Q: A tryptophan sits on a strand near the N-terminus of the target, a bacterial acyl-CoA thioesterase. How does the starting minibinder meet it?

Target: MTQQQWETLTPLRFRDFDYLGHMTATSYLALLEEARVDWLGQATGGELPEYVVATQQLEFHREILPADGPIRITIAARLLSPRRVCVSERIFGSRGHLHATSRAELVAWDRARRRARAFTEAEQLLFEVSDAAEAASEGQATTHGTAGGS

Starting binder: SEELKELYEKFAKKVKKYLEERFSDFIKEPGRRLTFESKFRKTGKGKGLSGLKFALEDLKTGTARSYQIVIPFDENDTEDELLERFVERFEKA

A: A three-stranded binder sheet lies against that tryptophan, Trp6, nearby Gln4 and the target helix running from Glu121 to Ser130. All structures and binding outcomes here are computed, not measured.

Q: The first step is A93I. What does it do?

A: The binder's terminal Ala93 has no steady target contact. The mutant is much less likely to bind, by the model, and has no reliable placement. The contacts don't explain why.

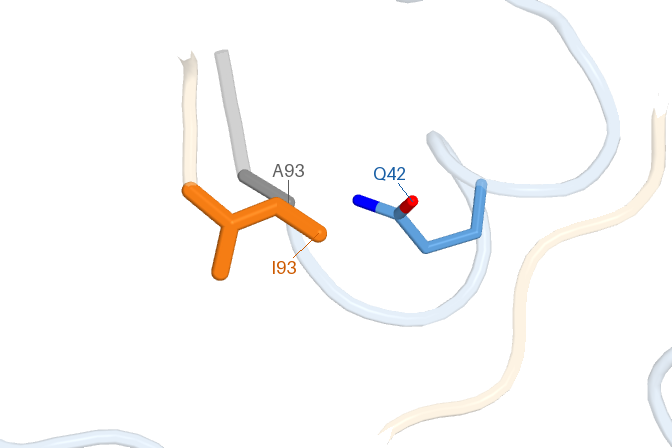
A93I on the earlier pose near Gln42, with the old side chain gray, the new one orange and target residues blue. The close-ups each come from a single predicted structure, whose polar contacts are dashed; the text follows the consensus of the predictions, so the two can differ.

Q: What about L49I with A55V?

A: On the binder's second strand, Leu49 rests against target Glu121 and Ala122, and Ala55 against Gln4. The pair is strongly disfavored by the calculation, and the pose becomes uncertain. Both add branching near the backbone, which may crowd the interface.

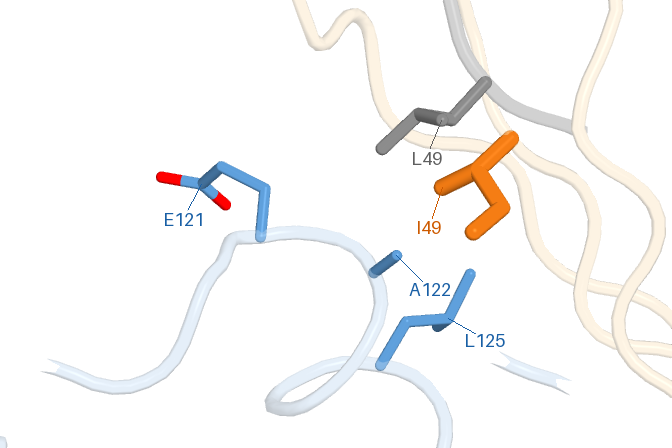
L49I beside target Glu121, Ala122 and Leu125.

Q: And F40I with G62N?

A: Binder Phe40, on the first strand, has no lasting contact, while Gly62, on the third, grazes target Thr2. Predicted binding is about the same. The pose shifts, but Ile40 stays out of contact and Asn62 only brushes Met1 and Thr2, so both seem peripheral.

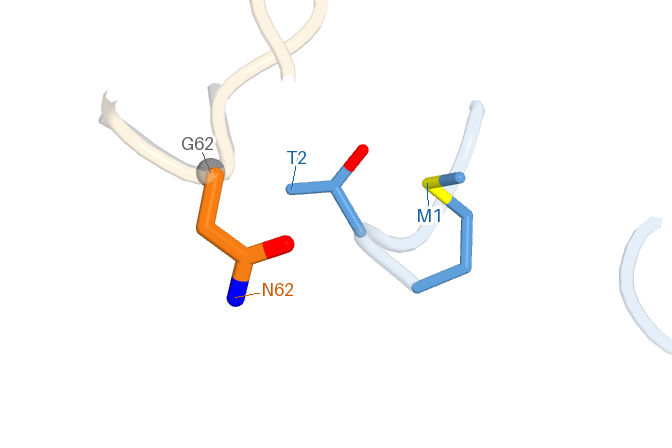
G62N near target Met1 and Thr2, with the old binder laid onto the new pose.

Q: How does K53R fare?

A: Binder Lys53, on the second strand, hydrogen-bonds to the target's Gln4 backbone and lies against Gln4 and Val129. The calculation shows no real preference. Arginine bonds to the Val129 backbone and touches Val129 and Ala135, apparently an even trade, so the starting design stays.

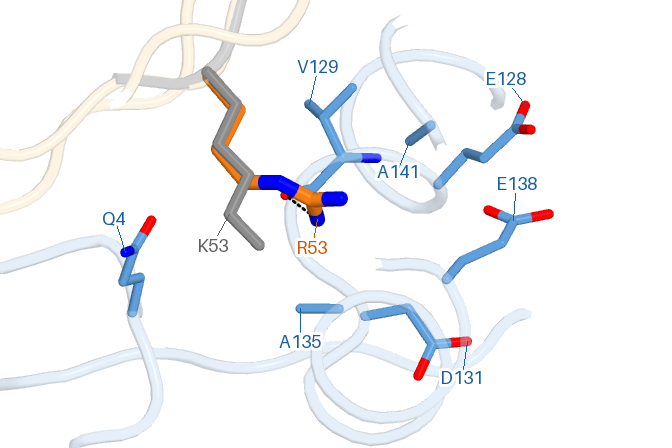
K53R among target Gln4, Val129 and Ala135, with the old binder laid onto the new pose.

Q: What happens with E9D?

A: Glu9, in the binder's first helix, doesn't engage the target. Modelled binding holds level, though the pose moves. Aspartate keeps the charge and likewise finds no partner.

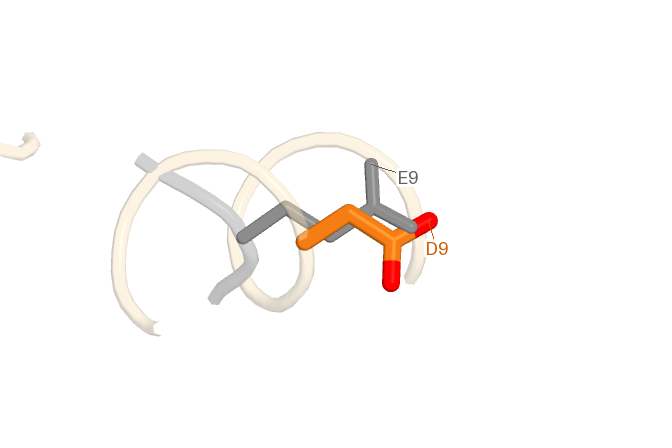
E9D, with no target residue close enough to draw.

Q: And T35R?

A: Thr35, on the binder's first strand, hydrogen-bonds to target Gln4. The mutant is predicted to bind more weakly, without a dependable pose. Arginine may be too long to replace that short-range bond.

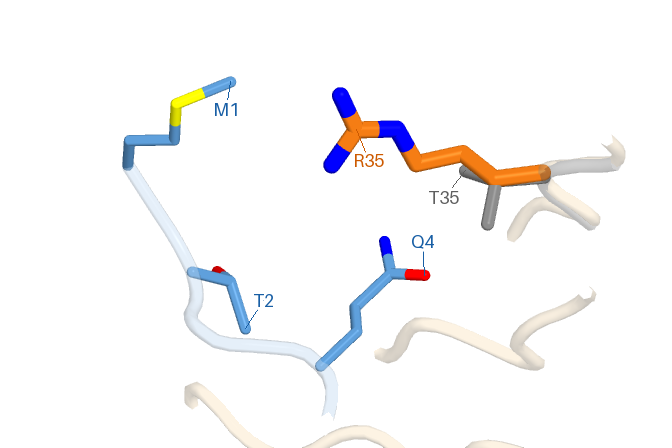
T35R on the earlier pose, near target Met1, Thr2 and Gln4.

Q: What do R41P, A55Q, E57K and I69Y do together?

A: Binder Arg41 forms salt bridges with target Glu121 and Glu128. Ala55 touches Gln4, Glu57 hydrogen-bonds to it, and Ile69 skims Gln42. The modelled interface deteriorates sharply, leaving no clear arrangement. Proline removes the bridging charge and suits strands poorly, but any of the four could contribute.

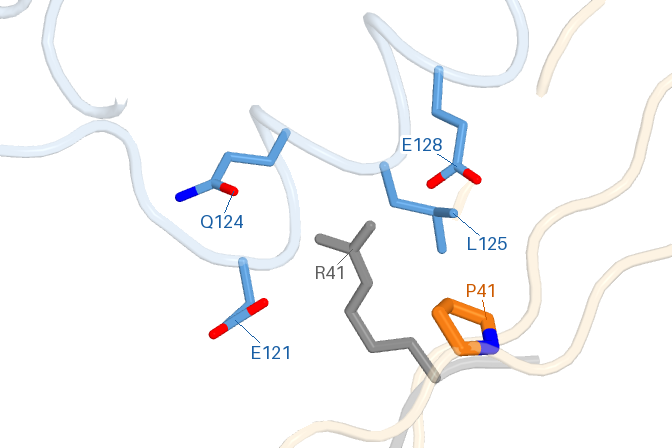
R41P on the earlier pose, facing target Glu121, Gln124, Leu125 and Glu128.

Q: What about T43V, G51E, E57D and Q68E?

A: Binder Thr43 meets target Glu121, Gly51 lightly touches Leu125 and Val129, and Glu57 bonds to Gln4. Gln68, on the third strand, bonds to the Trp6 backbone and leans on Trp6 and Val129. The set is computed to be highly unfavorable, and no pose is trustworthy. Glu51 might force charge against hydrophobic residues, though its effect isn't isolated.

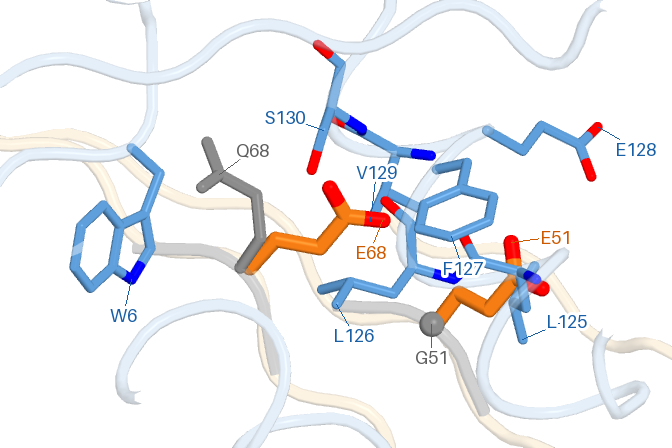
Q68E and G51E on the earlier pose, near target Trp6, Leu125 and Val129.

Q: And K53R with Q68H?

A: Binder Lys53 and Gln68 both touch target Val129, and they bond to the backbones of Gln4 and Trp6, respectively. This variant is less likely to bind, by the model, and its placement is unresolved. K53R alone is neutral, so histidine or the pairing may fit this background poorly.

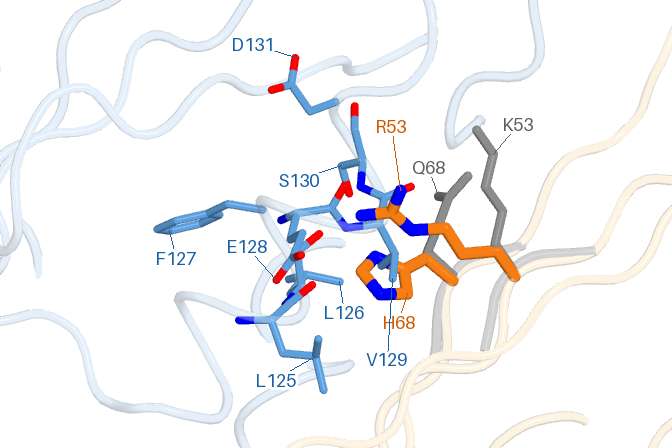
Q68H and K53R on the earlier pose, near target Leu126, Val129 and Ser130.

Q: How about E57L with S66Q?

A: Binder Glu57 hydrogen-bonds to target Gln4, and Ser66 nestles against Gln4 and Gln5. Predicted binding is far weaker, with no settled pose. Leucine's side chain cannot hydrogen-bond, and glutamine may be too bulky; either could matter.

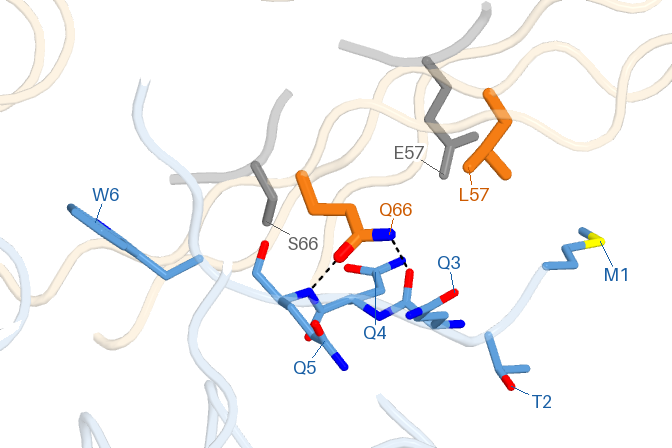
S66Q and E57L beside the target segment from Met1 to Trp6.

Q: What does S50D do?

A: Ser50, on the binder's second strand, just reaches target Leu125. The calculation heavily disfavors the mutation and cannot place the binder with confidence. A charge near this hydrophobic patch is plausibly costly.

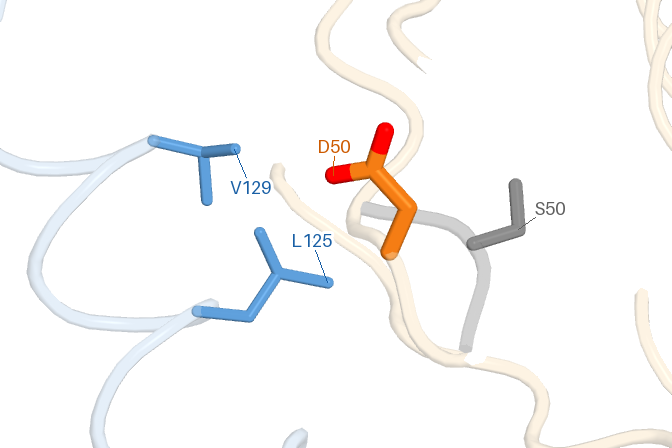
S50D on the earlier pose, near target Leu125 and Val129.

Q: And L49H?

A: Binder Leu49 sits against target Glu121 and Ala122. The modelled interface deteriorates greatly, and the pose is in doubt. Since the isoleucine-containing variant also loses, leucine's shape may matter as well as its hydrophobicity.

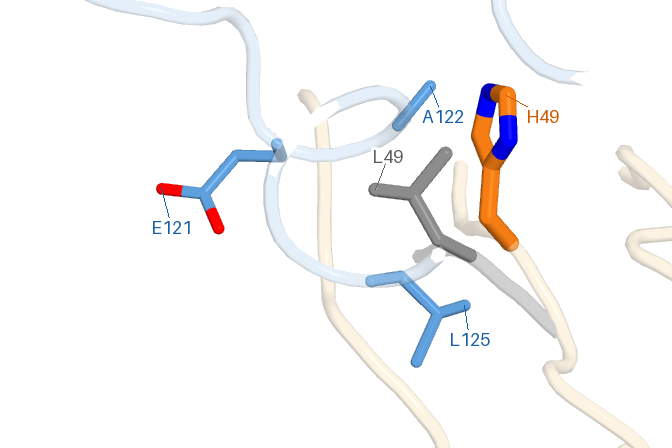
L49H beside target Glu121, Ala122 and Leu125.

Q: What comes of S50L with Q68E?

A: Binder Ser50 grazes target Leu125, while Gln68 touches Trp6 and Val129 and bonds to the Trp6 backbone. The pair is predicted to bind much more tightly and becomes the best design so far.

In a shifted pose, Leu50 still only grazes Leu125. Glu68 contacts Trp6, Val129 and Ser130, hydrogen-bonds to Trp39 and makes a backbone bond with Gln42. Binder Ser66 gains a bond to the Glu7 backbone and Val70 pairs backbones with Ala43, while Arg89 loses its bond to Gln42. The new seating may explain the gain, but neither mutation can take sole credit.

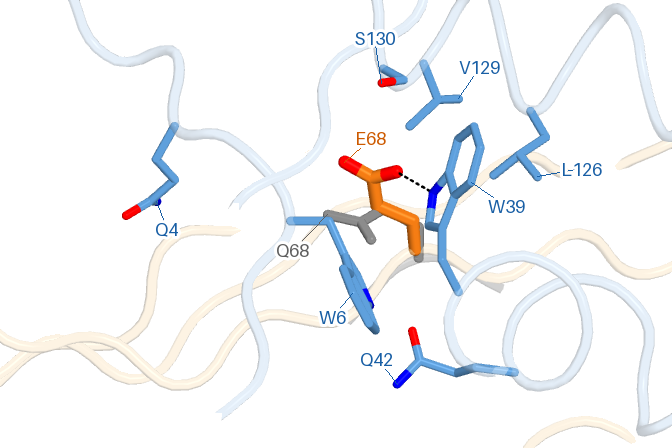
Q68E among target Trp6, Trp39, Gln42, Val129 and Ser130, with the old binder laid onto the new pose.

Q: From that design, what does R89Q do?

A: Arg89, in the binder's second helix, now bonds to the target's Ala43 backbone and lies along Thr44 and Gly45. Glutamine is computed to be very unfavorable, with no reliable pose. It may lack the reach needed in this arrangement.

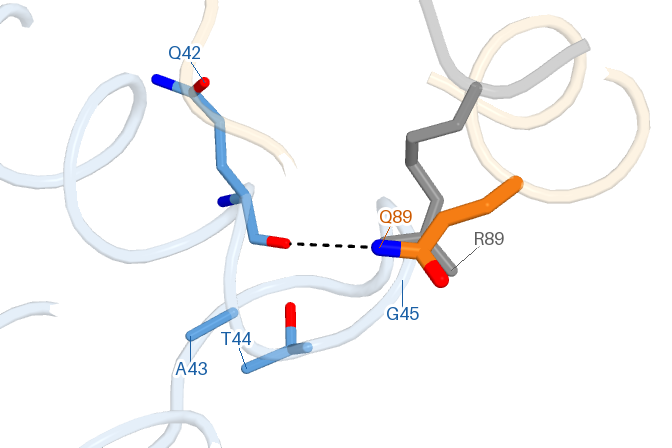
R89Q beside target Gln42, Ala43, Thr44 and Gly45.

Q: And R89Q together with E37L, A64S and D77E?

A: Binder Arg89 has those same contacts. Glu37 brushes target Gln3, Ala64 brushes Gln4 and Glu7, and the loop residue Asp77 has no steady partner. The modelled interface improves, so all four mutations carry forward.

The pose shifts, and Gln89 bonds to the Gln42 backbone. Leu37 meets Ala132, Ser64 skims Glu7, and Glu77 remains unengaged. Binder Val70 regains Leu125 but Ser66 loses its Glu7 bond. The companion mutations seem to permit a seating that accommodates glutamine, though which one matters is unclear.

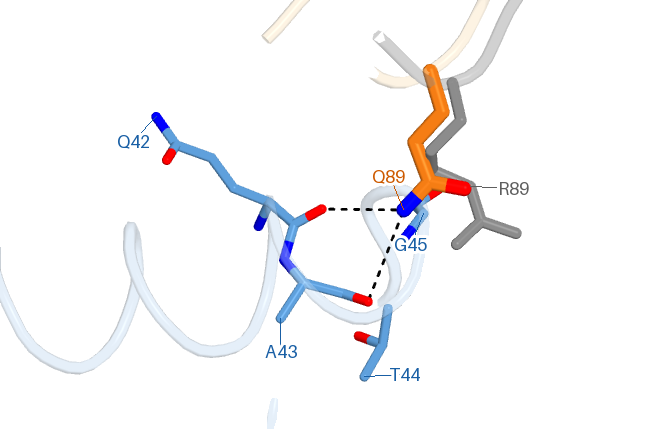
R89Q near the target stretch from Gln42 to Gly45.

Q: What about E68H?

A: Binder Glu68 touches target Trp6 and Ser130 and hydrogen-bonds to Trp39. Histidine is favored by the calculation, giving a new best design so far.

His68 bonds to the Gln4 and Trp6 backbones and to Ser130, and fits against Gln5, Trp6, Val129 and Ser130. Its ring, able both to pack and to hydrogen-bond, probably ties the target's strand and helix together. As the pose shifts, binder Thr35 meets Ala136 and Ser137, and Phe36 pairs backbones with Ser137. Histidine's earlier loss alongside K53R suggests that its value depends on the surrounding sequence.

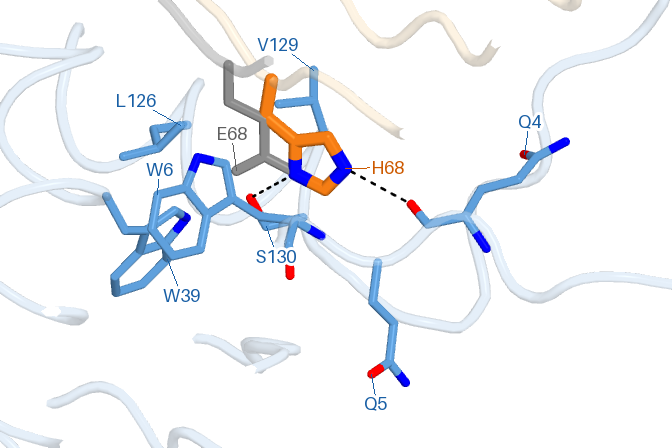
E68H among target Gln4, Gln5, Trp6, Trp39, Val129 and Ser130.

Q: How do S38A and K53R fare here?

A: Binder Ser38 has no steady contact. Lys53 bonds to the target's Val129 and Glu134 backbones and rests on Val129 and Ala136. The pair is predicted to bind more weakly and is dropped.

Ala38 barely reaches Thr143. Arg53 adds a bond to the Asp131 backbone but loses the packing. The shifted pose gains contacts around Ala43 yet gives up the pairing of binder Phe36 with Ser137, so a looser hold on that target loop may be the cost.

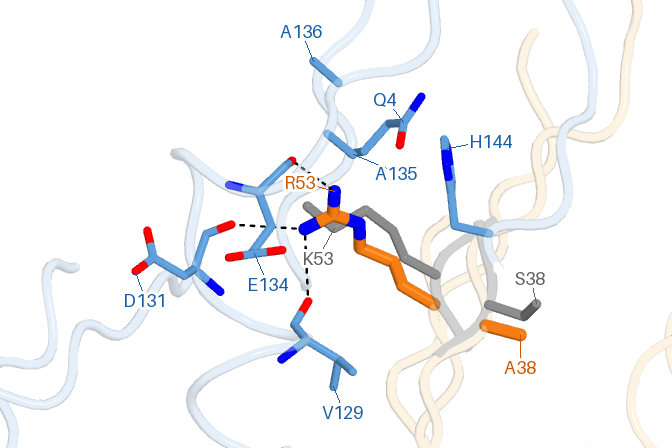
K53R and S38A near target Val129, Asp131, Glu134 and Ala136.

Q: And L52Q?

A: Leu52, on the binder's second strand, makes only glancing contact with target Val129. The mutant is far less likely to bind, by the model, and has no convincing pose. Contacts explain little here; the leucine may support the binder's own core.

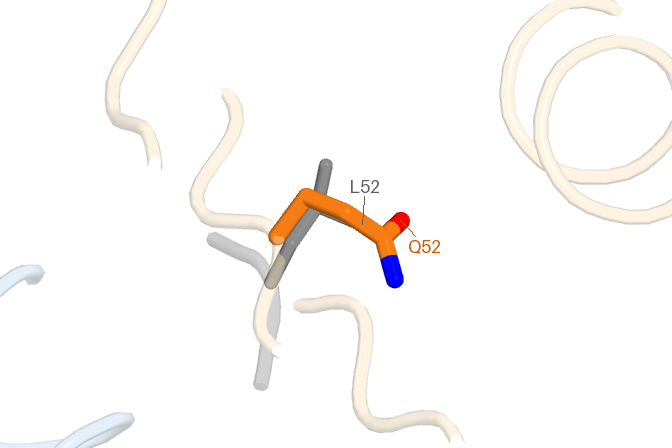
L52Q, with no target residue near enough to show.

Q: Which design is best overall?

A: The one from the E68H step, carrying E37L, S50L, A64S, Q68H, D77E and R89Q. It is predicted to bind much more tightly than the start, with a confidently modelled interface.

Final binder: SEELKELYEKFAKKVKKYLEERFSDFIKEPGRRLTFLSKFRKTGKGKGLLGLKFALEDLKTGTSRSYHIVIPFDENETEDELLERFVEQFEKA

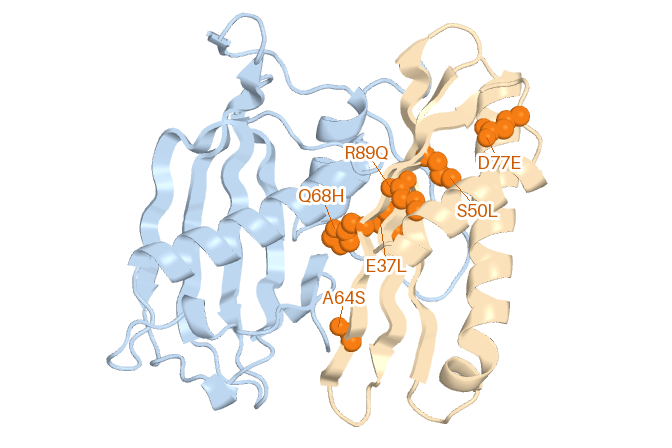
The final complex, with the target pale blue, the binder pale orange and side chains that differ from the start as orange spheres.

Q: What does this target want from a binder?

A: The predictions favor a sheet that spans the target's N-terminal strand, its Glu121 to Ser130 helix and the following loop. Along the helix, the favored design has hydrophobic Leu49 and Val70 against target Ala122 and Leu125, and positively charged Arg41 and Lys39 bridging to Glu121, Glu128 and Glu134.

Beside target Trp6, histidine beats glutamate at binder position 68 in this background. Polar Glu57 and small Ser66 hydrogen-bond to Gln4. Binder Lys53 and the Phe36 backbone hold the loop, and Gln89 bonds to Gln42, although glutamine is favored there only with its companion mutations.

The calculations argue against histidine at binder position 49, aspartate at 50, glutamine at 52, arginine at 35 and isoleucine at 93. Mutations at 68 and 89 are best judged in the full sequence, since the same side chain appears in both favored and disfavored designs.